# Nanobody design against UPF0235 protein A2Z05_01515

The target is UPF0235 protein A2Z05_01515, from Chloroflexota.

Target sequence: MNQLSTSGQGSQRLSVKVTPHAGRSEITGFSDGVLRVRIAAPPVEGRANRELIDLLSRALGLGKSSLTIIKGQTSRQKVVAVAGITREEIIKRLSV

Starting nanobody, numbered sequentially along the chain: EVQLVESGGGLVQAGGSLRLSCVASGITLSSRAMAWYRQPPGNERDWVATINSRGTFYADSVKGRFTVSRDNAKNTLYLQMNSLEPEDTATYYCWDIYRSIWGQGTLVTVSS

A model of the two together, with the target as the first chain:
């Protein structure tokens, strides 16, 4: 069930640290509540952020509309709002 | 050097079953977070199932019908698909979540 009408209230916050990378975009770790990723995109705001959302969509099994960068649009330290699943489920899906 | 190769797809009647395989080389699957995705014709890839250290997880559309598993001795990931419906028609991919590595895919066609 879900909830797009509950944006902000039904959304979970995911802290992300982004490292630029010439290879493929990938998750490199998840610990202490921070997801670490490498993003293969130019350091142009729109492109790197779009690639991040695409990567998270695949890793979490969610549509891109469920994922919004709410903080750190131009920073390597970002916060992504995740709608439609609980924090416990986010942790389970991102676990190794 | 890392490679994932899916197989086991084919044409099957609605209500039937198939087991897909994903053989890995260059990595050991037993310590990985792995997933199955599918891409219906003309659509984006949809998540199907994940297996990791916390268990197995499924999209609502396949719960109770599909089971993900792995055989560490064969370094192979499986997707057992039962009670197949025409809506399950897609190319199925296995995926190493952390390394963002996809296989080439295996086509499943479910006819009515």
């Amino acid at each position: 069930m879900n909830q797009l009408s509950t944006s902000g209230q039904g959304s979970q916050r995911l802290s992300v640290k982004v490292t630029p990378h010439a290879g493929r975009s990938e998750i490199t770790g998840f610990s202490d509540g921070v997801l670490r990723v490498r993003i293969a995109a130019p350091p142009v705001e729109g492109r790197a952020n779009r690639e991040l959302i695409d990567l998270l969509s695949r890793a979490l099994g969610l549509g891109k509309s469920s994922l919004t960068i709410i903080k750190g649009q131009t920073s390597r330290q970002k916060v992504v709002a995740v709608a439609g699943i609980t924090r416990e489920e986010i942790i389970k899906r991102l676990s190794v | 050097e890392v490679q994932l190769v899916e197989s086991g797809g084919g044409l099957v009647q609605a209500g039937g079953s198939l087991r897909l395989s994903c053989v890995a080389s260059g990595i050991t699957l037993s310590s990985r977070a792995m997933a199955w995705y599918r891409q219906p014709p003309g659509n984006e890839r949809d998540w199907v199932a994940t297996i990791n250290s916390r268990g197995t997880f499924y999209a609502d559309s396949v719960k109770g019908r599909f089971t993900v598993s792995r055989d560490n001795a064969k370094n192979t990931l499986y997707l057992q698909m039962n009670s197949l419906e025409p809506e399950d028609t897609a190319t199925y991919y296995c995926w190493d979540i952390y390394r963002s590595i996809w296989g080439q895919g295996t086509l499943v066609t479910v006819s009515s």

All structures and binding outcomes here are computed predictions, with no affinity measurements behind them.

## Step 1: Arg54 to Leu, Phe57 to Met, Tyr98 to Asp

Mutating the binder's Arg54 to Leu and Phe57 to Met in CDR2, with Tyr98 to Asp in CDR3, lowers predicted affinity. Two aromatic rings and a positive charge are removed, but neither design is placed reliably on the target, so contacts cannot explain the result. The starting nanobody remains the baseline, the design on which the next mutations are made.

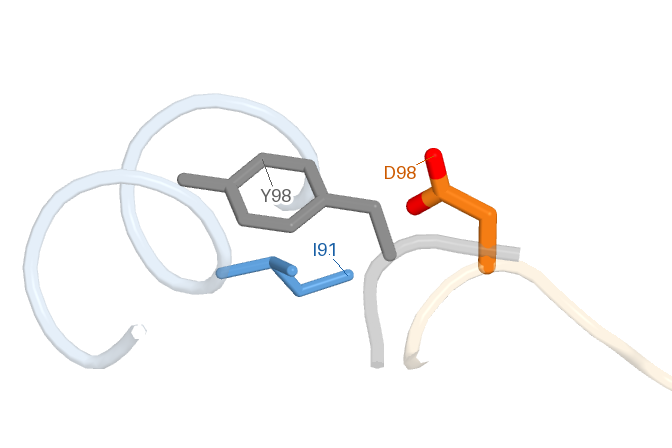
Tyr98 to Asp near target Ile91, with the old binder overlaid on the new pose, the old side chain gray, the new one orange and the target blue. These views use one predicted model apiece and draw its polar contacts as dashes; the text counts only contacts that most of the models share.

## Step 2: Phe57 to Gly

With Phe57 to Gly alone, the nanobody is a poorer predicted binder. Glycine removes the side chain and adds backbone flexibility, though without a dependable pose the cause stays open. The mutation is dropped.

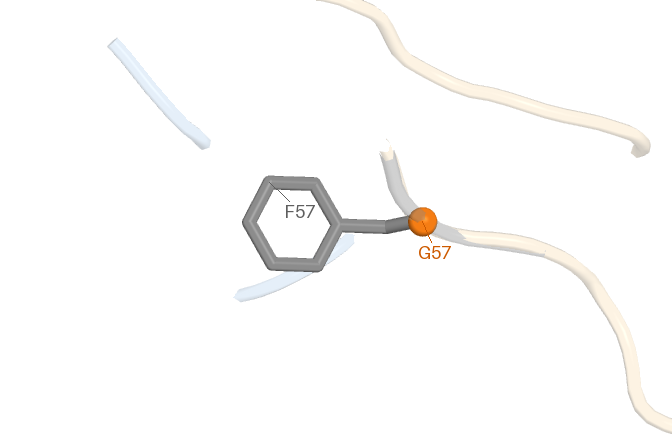
Phe57 to Gly, with the old binder overlaid on the new pose and no target residue near enough to draw.

## Step 3: Asn52 to Tyr, Phe57 to Tyr, Tyr98 to Phe

The combination of Asn52 to Tyr, Phe57 to Tyr and Tyr98 to Phe is inferior by the score. It adds bulk to CDR2 and takes a hydroxyl from CDR3. The binding mode is still uncertain, no single mutation can be blamed, and the baseline stands.

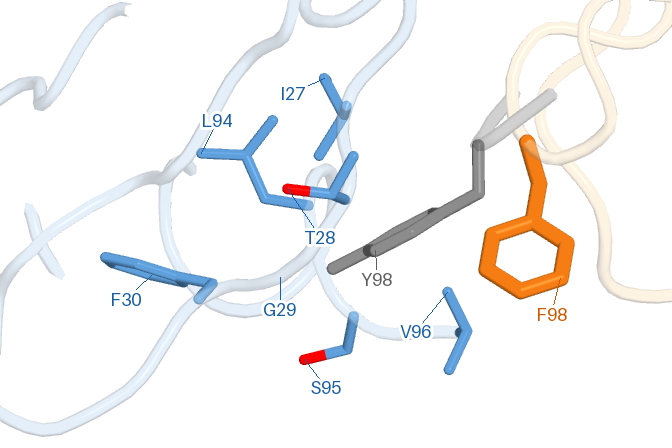
Tyr98 to Phe, with target Ile27 through Phe30 and Leu94 through Val96.

## Step 4: Asn52 to Gln

Predicted affinity falls when binder Asn52 changes to Gln. The amide now sits one methylene farther out, but there is no trustworthy pose in which to interpret this. Asn52 stays.

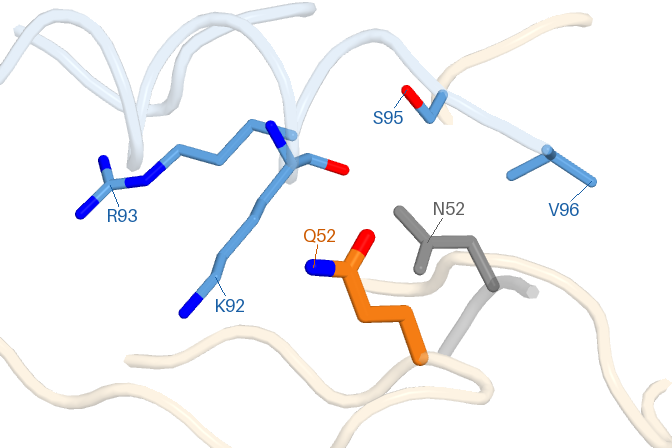
Asn52 to Gln, with target Lys92, Arg93, Ser95 and Val96.

## Step 5: Arg32 to Ser, Arg54 to Thr, Arg99 to His

Together, Arg32 to Ser, Arg54 to Thr and Arg99 to His, one in each CDR, raise predicted affinity sharply. The nanobody now adopts a well-defined pose. Its Thr54 rests against target Lys92 and hydrogen bonds to that residue's backbone. Its His99 uses its own backbone to bond with target Arg24, while its Ser32 only grazes target Val96.

This site is rich in arginine and lysine, so shedding three positive charges plausibly relieves repulsion, although the individual contributions cannot be separated. All three mutations enter the baseline.

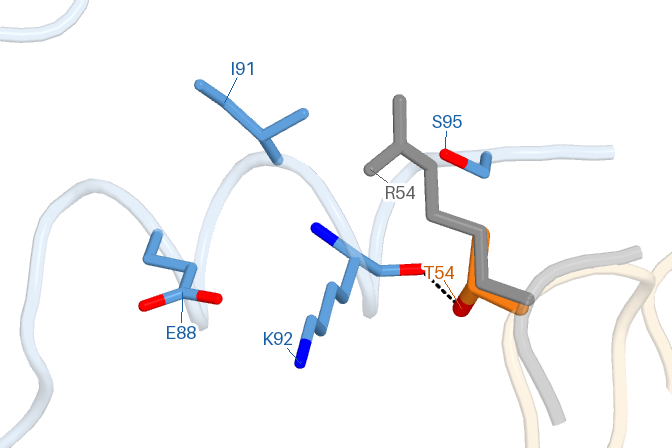
Arg54 to Thr, with target Glu88, Ile91, Lys92 and Ser95.

## Step 6: Ala33 to Val

Ala33 to Val in CDR1 gives a much poorer predicted binder. Alanine sits against target Val96, whereas valine only brushes target Arg93 through Val96. Two backbone-to-backbone hydrogen bonds disappear, from binder Ser53 to target Val96 and from binder Tyr98 to target Ile27.

Binder Trp95, Ile97 and Tyr98 gain packing on target Leu55, Ile27 and Thr28, respectively. The branched side chain seems to shift the interface, with the new packing failing to repay the lost bonds. Ala33 is retained.

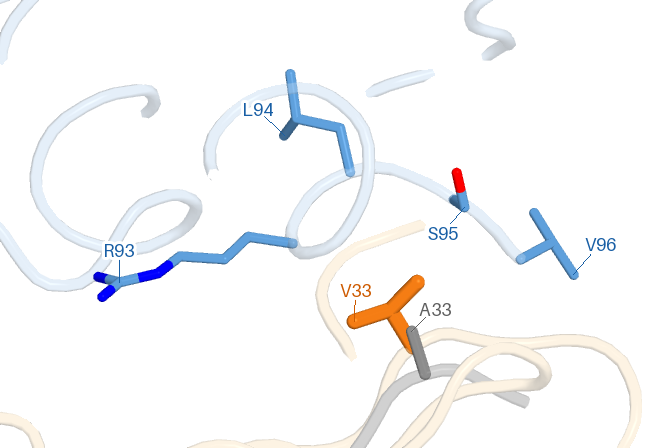
Ala33 to Val, with target Arg93, Leu94, Ser95 and Val96.

## Step 7: Ser53 to Ala

Changing binder Ser53 to Ala makes predicted affinity fall steeply. Serine bonds to the backbone of target Val96 through both its main chain and its hydroxyl. Alanine lacks that hydroxyl, and the variant has no reliable pose, which suggests that the side-chain bond helps anchor CDR2. The baseline keeps serine.

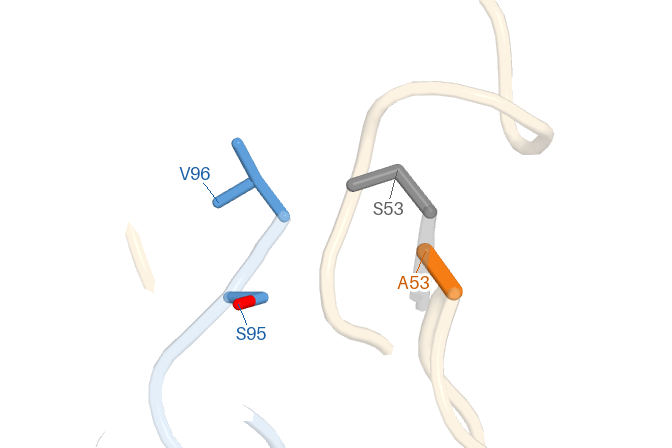
Ser53 to Ala, with target Ser95 and Val96.

## Step 8: Ile97 to Arg

Predicted affinity decreases with Ile97 to Arg in CDR3. Isoleucine makes a nonpolar contact with target Ala59. Arginine instead hydrogen bonds to the backbone of target Arg93, Leu94 and Ser95 and lies against Leu94.

Meanwhile, binder Tyr98 loses its backbone pairing and packing with target Ile27, along with its bond to the target Leu94 backbone. Arginine apparently gains its contacts at its neighbour's expense, and it is not carried forward.

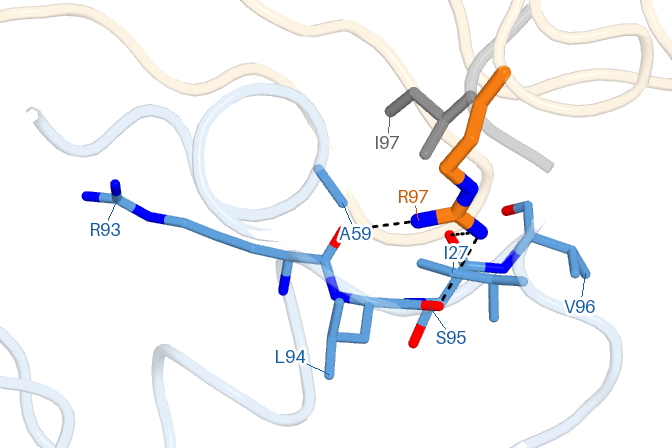
Ile97 to Arg, with target Ile27, Ala59 and Arg93 through Val96.

## Step 9: Thr54 to Met, Phe57 to His, Ile101 to Thr

A nanobody carrying Thr54 to Met, Phe57 to His and Ile101 to Thr is far inferior by the score. In the baseline, Thr54 bonds to the backbone of target Lys92, Phe57 lies across target Glu89, Lys92 and Arg93, and Ile101 scarcely reaches target Arg24.

The variant can no longer be placed with confidence. Losing the threonine hydroxyl or the broad nonpolar ring could matter, but this step isolates neither. All three mutations are discarded.

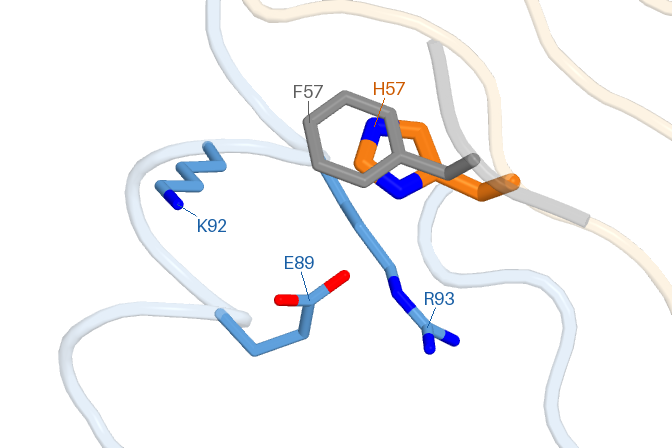
Phe57 to His, with target Glu89, Lys92 and Arg93.

## Step 10: Asn52 to Gly

Binder Asn52 to Gly brings a large decrease in predicted affinity. Asparagine hydrogen bonds to the backbone of target Lys92 and Ser95 and fits against Ser95 and Val96. With glycine the pose becomes uncertain, probably because the amide is gone and the loop is looser. The baseline is unchanged.

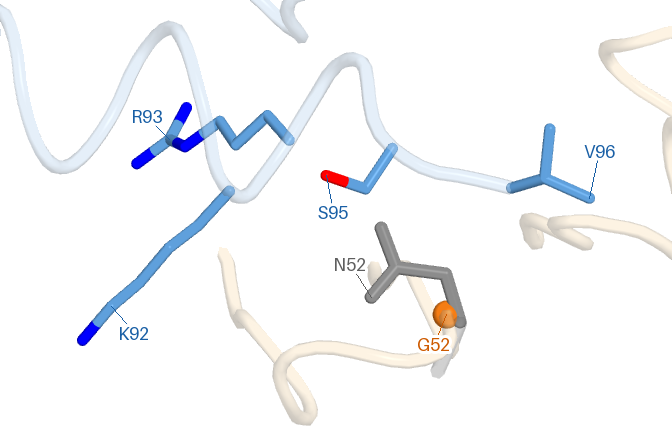
Asn52 to Gly, with the variant overlaid on the earlier pose beside target Lys92, Arg93, Ser95 and Val96.

## Step 11: Phe57 to Leu

The nanobody becomes a far poorer predicted binder on mutating Phe57 to Leu. The ring covers target Glu89, Lys92 and Arg93, whose long side chains offer nonpolar surface despite their charged tips. Leucine yields no settled pose, suggesting that hydrophobicity alone cannot replace a broad, flat face. Phe57 remains.

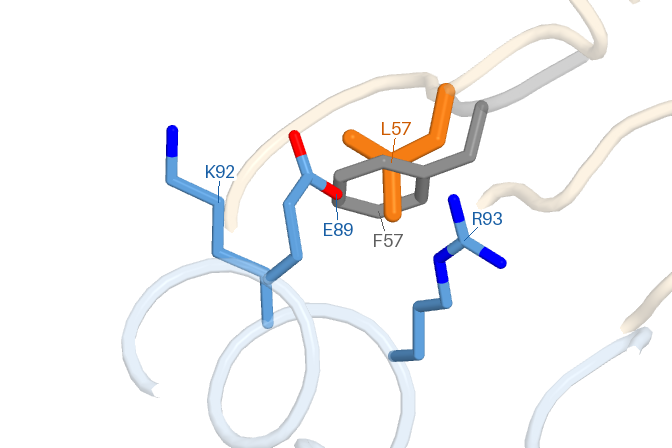
Phe57 to Leu, with target Glu89, Lys92 and Arg93.

## Step 12: His99 to Lys

With His99 to Lys in CDR3, predicted affinity increases greatly. Both residues make the same main-chain hydrogen bond to target Arg24, and binder Tyr98 gains packing against target Gly29. So small a change in contacts does not fully explain the gain. It does show that positive charge is acceptable here, which limits the repulsion argument of step 5. Lys99 joins the baseline.

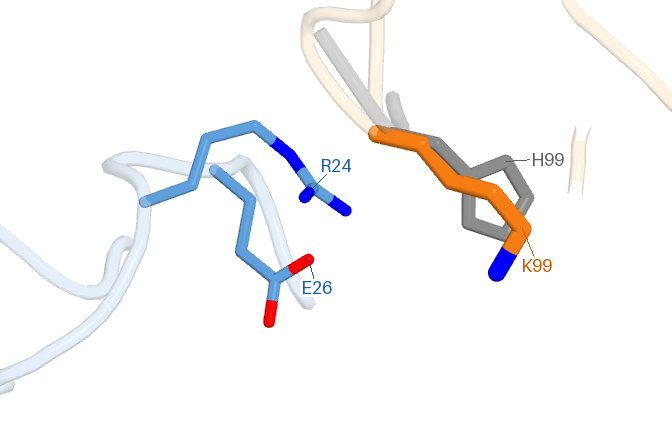
His99 to Lys, with target Arg24 and Glu26.

## Step 13: Phe57 to Trp

Binder Phe57 to Trp leaves predicted affinity about the same. The indole still lies on target Lys92 and Arg93, and it hydrogen bonds to target Glu89 where phenylalanine packs. Binder Trp47, however, loses its contact with target Arg93. The changes may offset each other, and the baseline keeps Phe57.

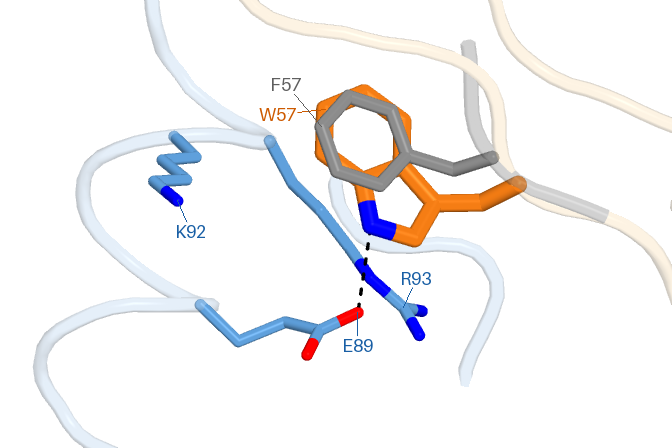
Phe57 to Trp, with target Glu89, Lys92 and Arg93.

## Step 14: Ser100 to Asn

Ser100 to Asn in CDR3 produces a better predicted binder. Like serine, asparagine bonds to the backbone of target Ser25. It also packs against target Arg24 and bonds to it through its own main chain. This fuller engagement of the target loop likely explains the gain, and Asn100 is carried forward.

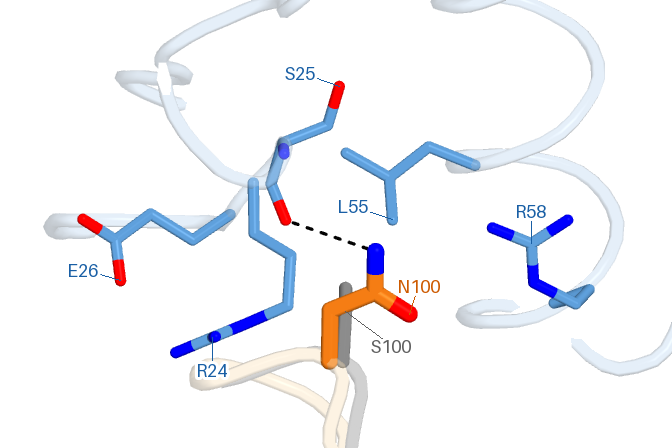
Ser100 to Asn, with target Arg24, Ser25, Glu26, Leu55 and Arg58.

## Step 15: Tyr98 to Phe

On its own, binder Tyr98 to Phe is roughly level with the baseline by the score. Both residues pair with the backbone of target Ile27 and pack against Ile27 and Val96. Phenylalanine gives up the bond to the target Leu94 backbone and the Gly29 contact, and leans on target Leu94 and Ser95 instead. Packing on target Val96 also passes from binder Ala33 to binder Asn52. The hydroxyl appears dispensable, but with no clear gain Tyr98 stays.

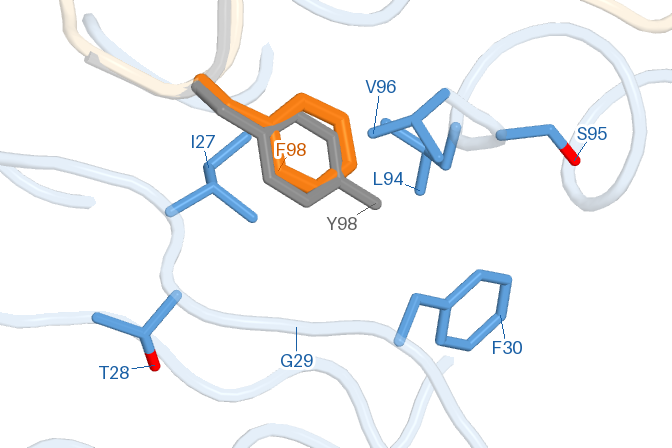
Tyr98 to Phe, with target Ile27 through Phe30 and Leu94 through Val96.

## Step 16: Lys99 to Pro

Mutating binder Lys99 to Pro causes a large fall in predicted affinity. Lysine's backbone bonds to target Arg24, whereas the proline variant has no dependable pose. Proline lacks a backbone NH and restricts the chain, so it may distort the CDR3 stretch that meets target Arg24 through Ile27. Lys99 is kept.

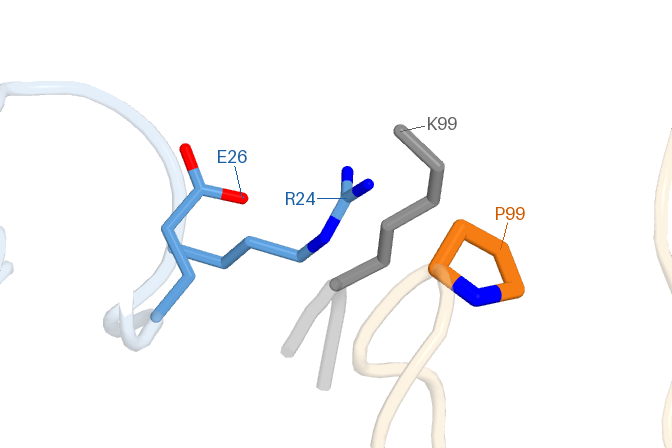
Lys99 to Pro, with target Arg24 and Glu26.

## Final design: Arg32 to Ser, Arg54 to Thr, Arg99 to Lys, Ser100 to Asn

The best design is the baseline set in step 14. It is a far better predicted binder than the starting nanobody, and its interface is modelled with confidence.

Final sequence: EVQLVESGGGLVQAGGSLRLSCVASGITLSSSAMAWYRQPPGNERDWVATINSTGTFYADSVKGRFTVSRDNAKNTLYLQMNSLEPEDTATYYCWDIYKNIWGQGTLVTVSS

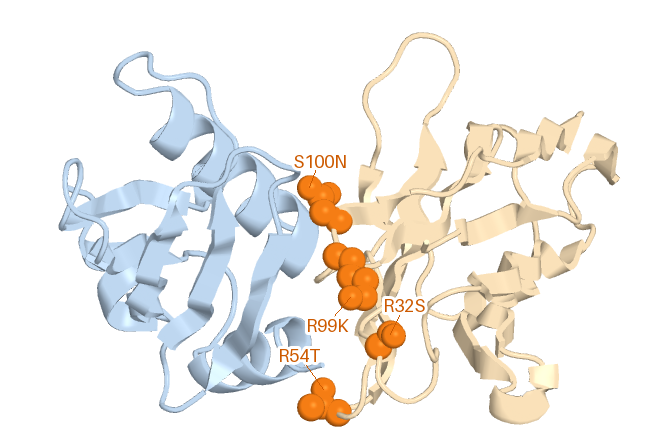
The whole final complex, with the target pale blue, the binder pale orange and side chains that differ from the start as orange spheres.

## What the target wants from a binder

In CDR2, the predictions favor small polar side chains that bond to the target backbone from Lys92 to Val96, as binder Asn52, Ser53 and Thr54 do. They favor a large aromatic, Phe or Trp, at binder position 57 over target Glu89, Lys92 and Arg93, and a compact alanine at binder position 33 beside target Val96.

In CDR3, they favor nonpolar Ile97 against target Ala59, and Tyr or Phe at position 98 with its backbone paired to target Ile27. Binder Lys99 and Asn100 engage the target loop at Arg24 and Ser25. Binder Tyr37, Trp95 and Trp102 also surround target Arg58, and binder Trp47 meets target Gly61 and Arg93, though no step tests these positions.

The predictions disfavor the original trio of binder arginines, added bulk at 33, removal of the polar groups at 52 or 53, leucine at 57, arginine at 97 and proline at 99. In both steps where new contacts come at the cost of backbone pairing with the target, predicted affinity falls.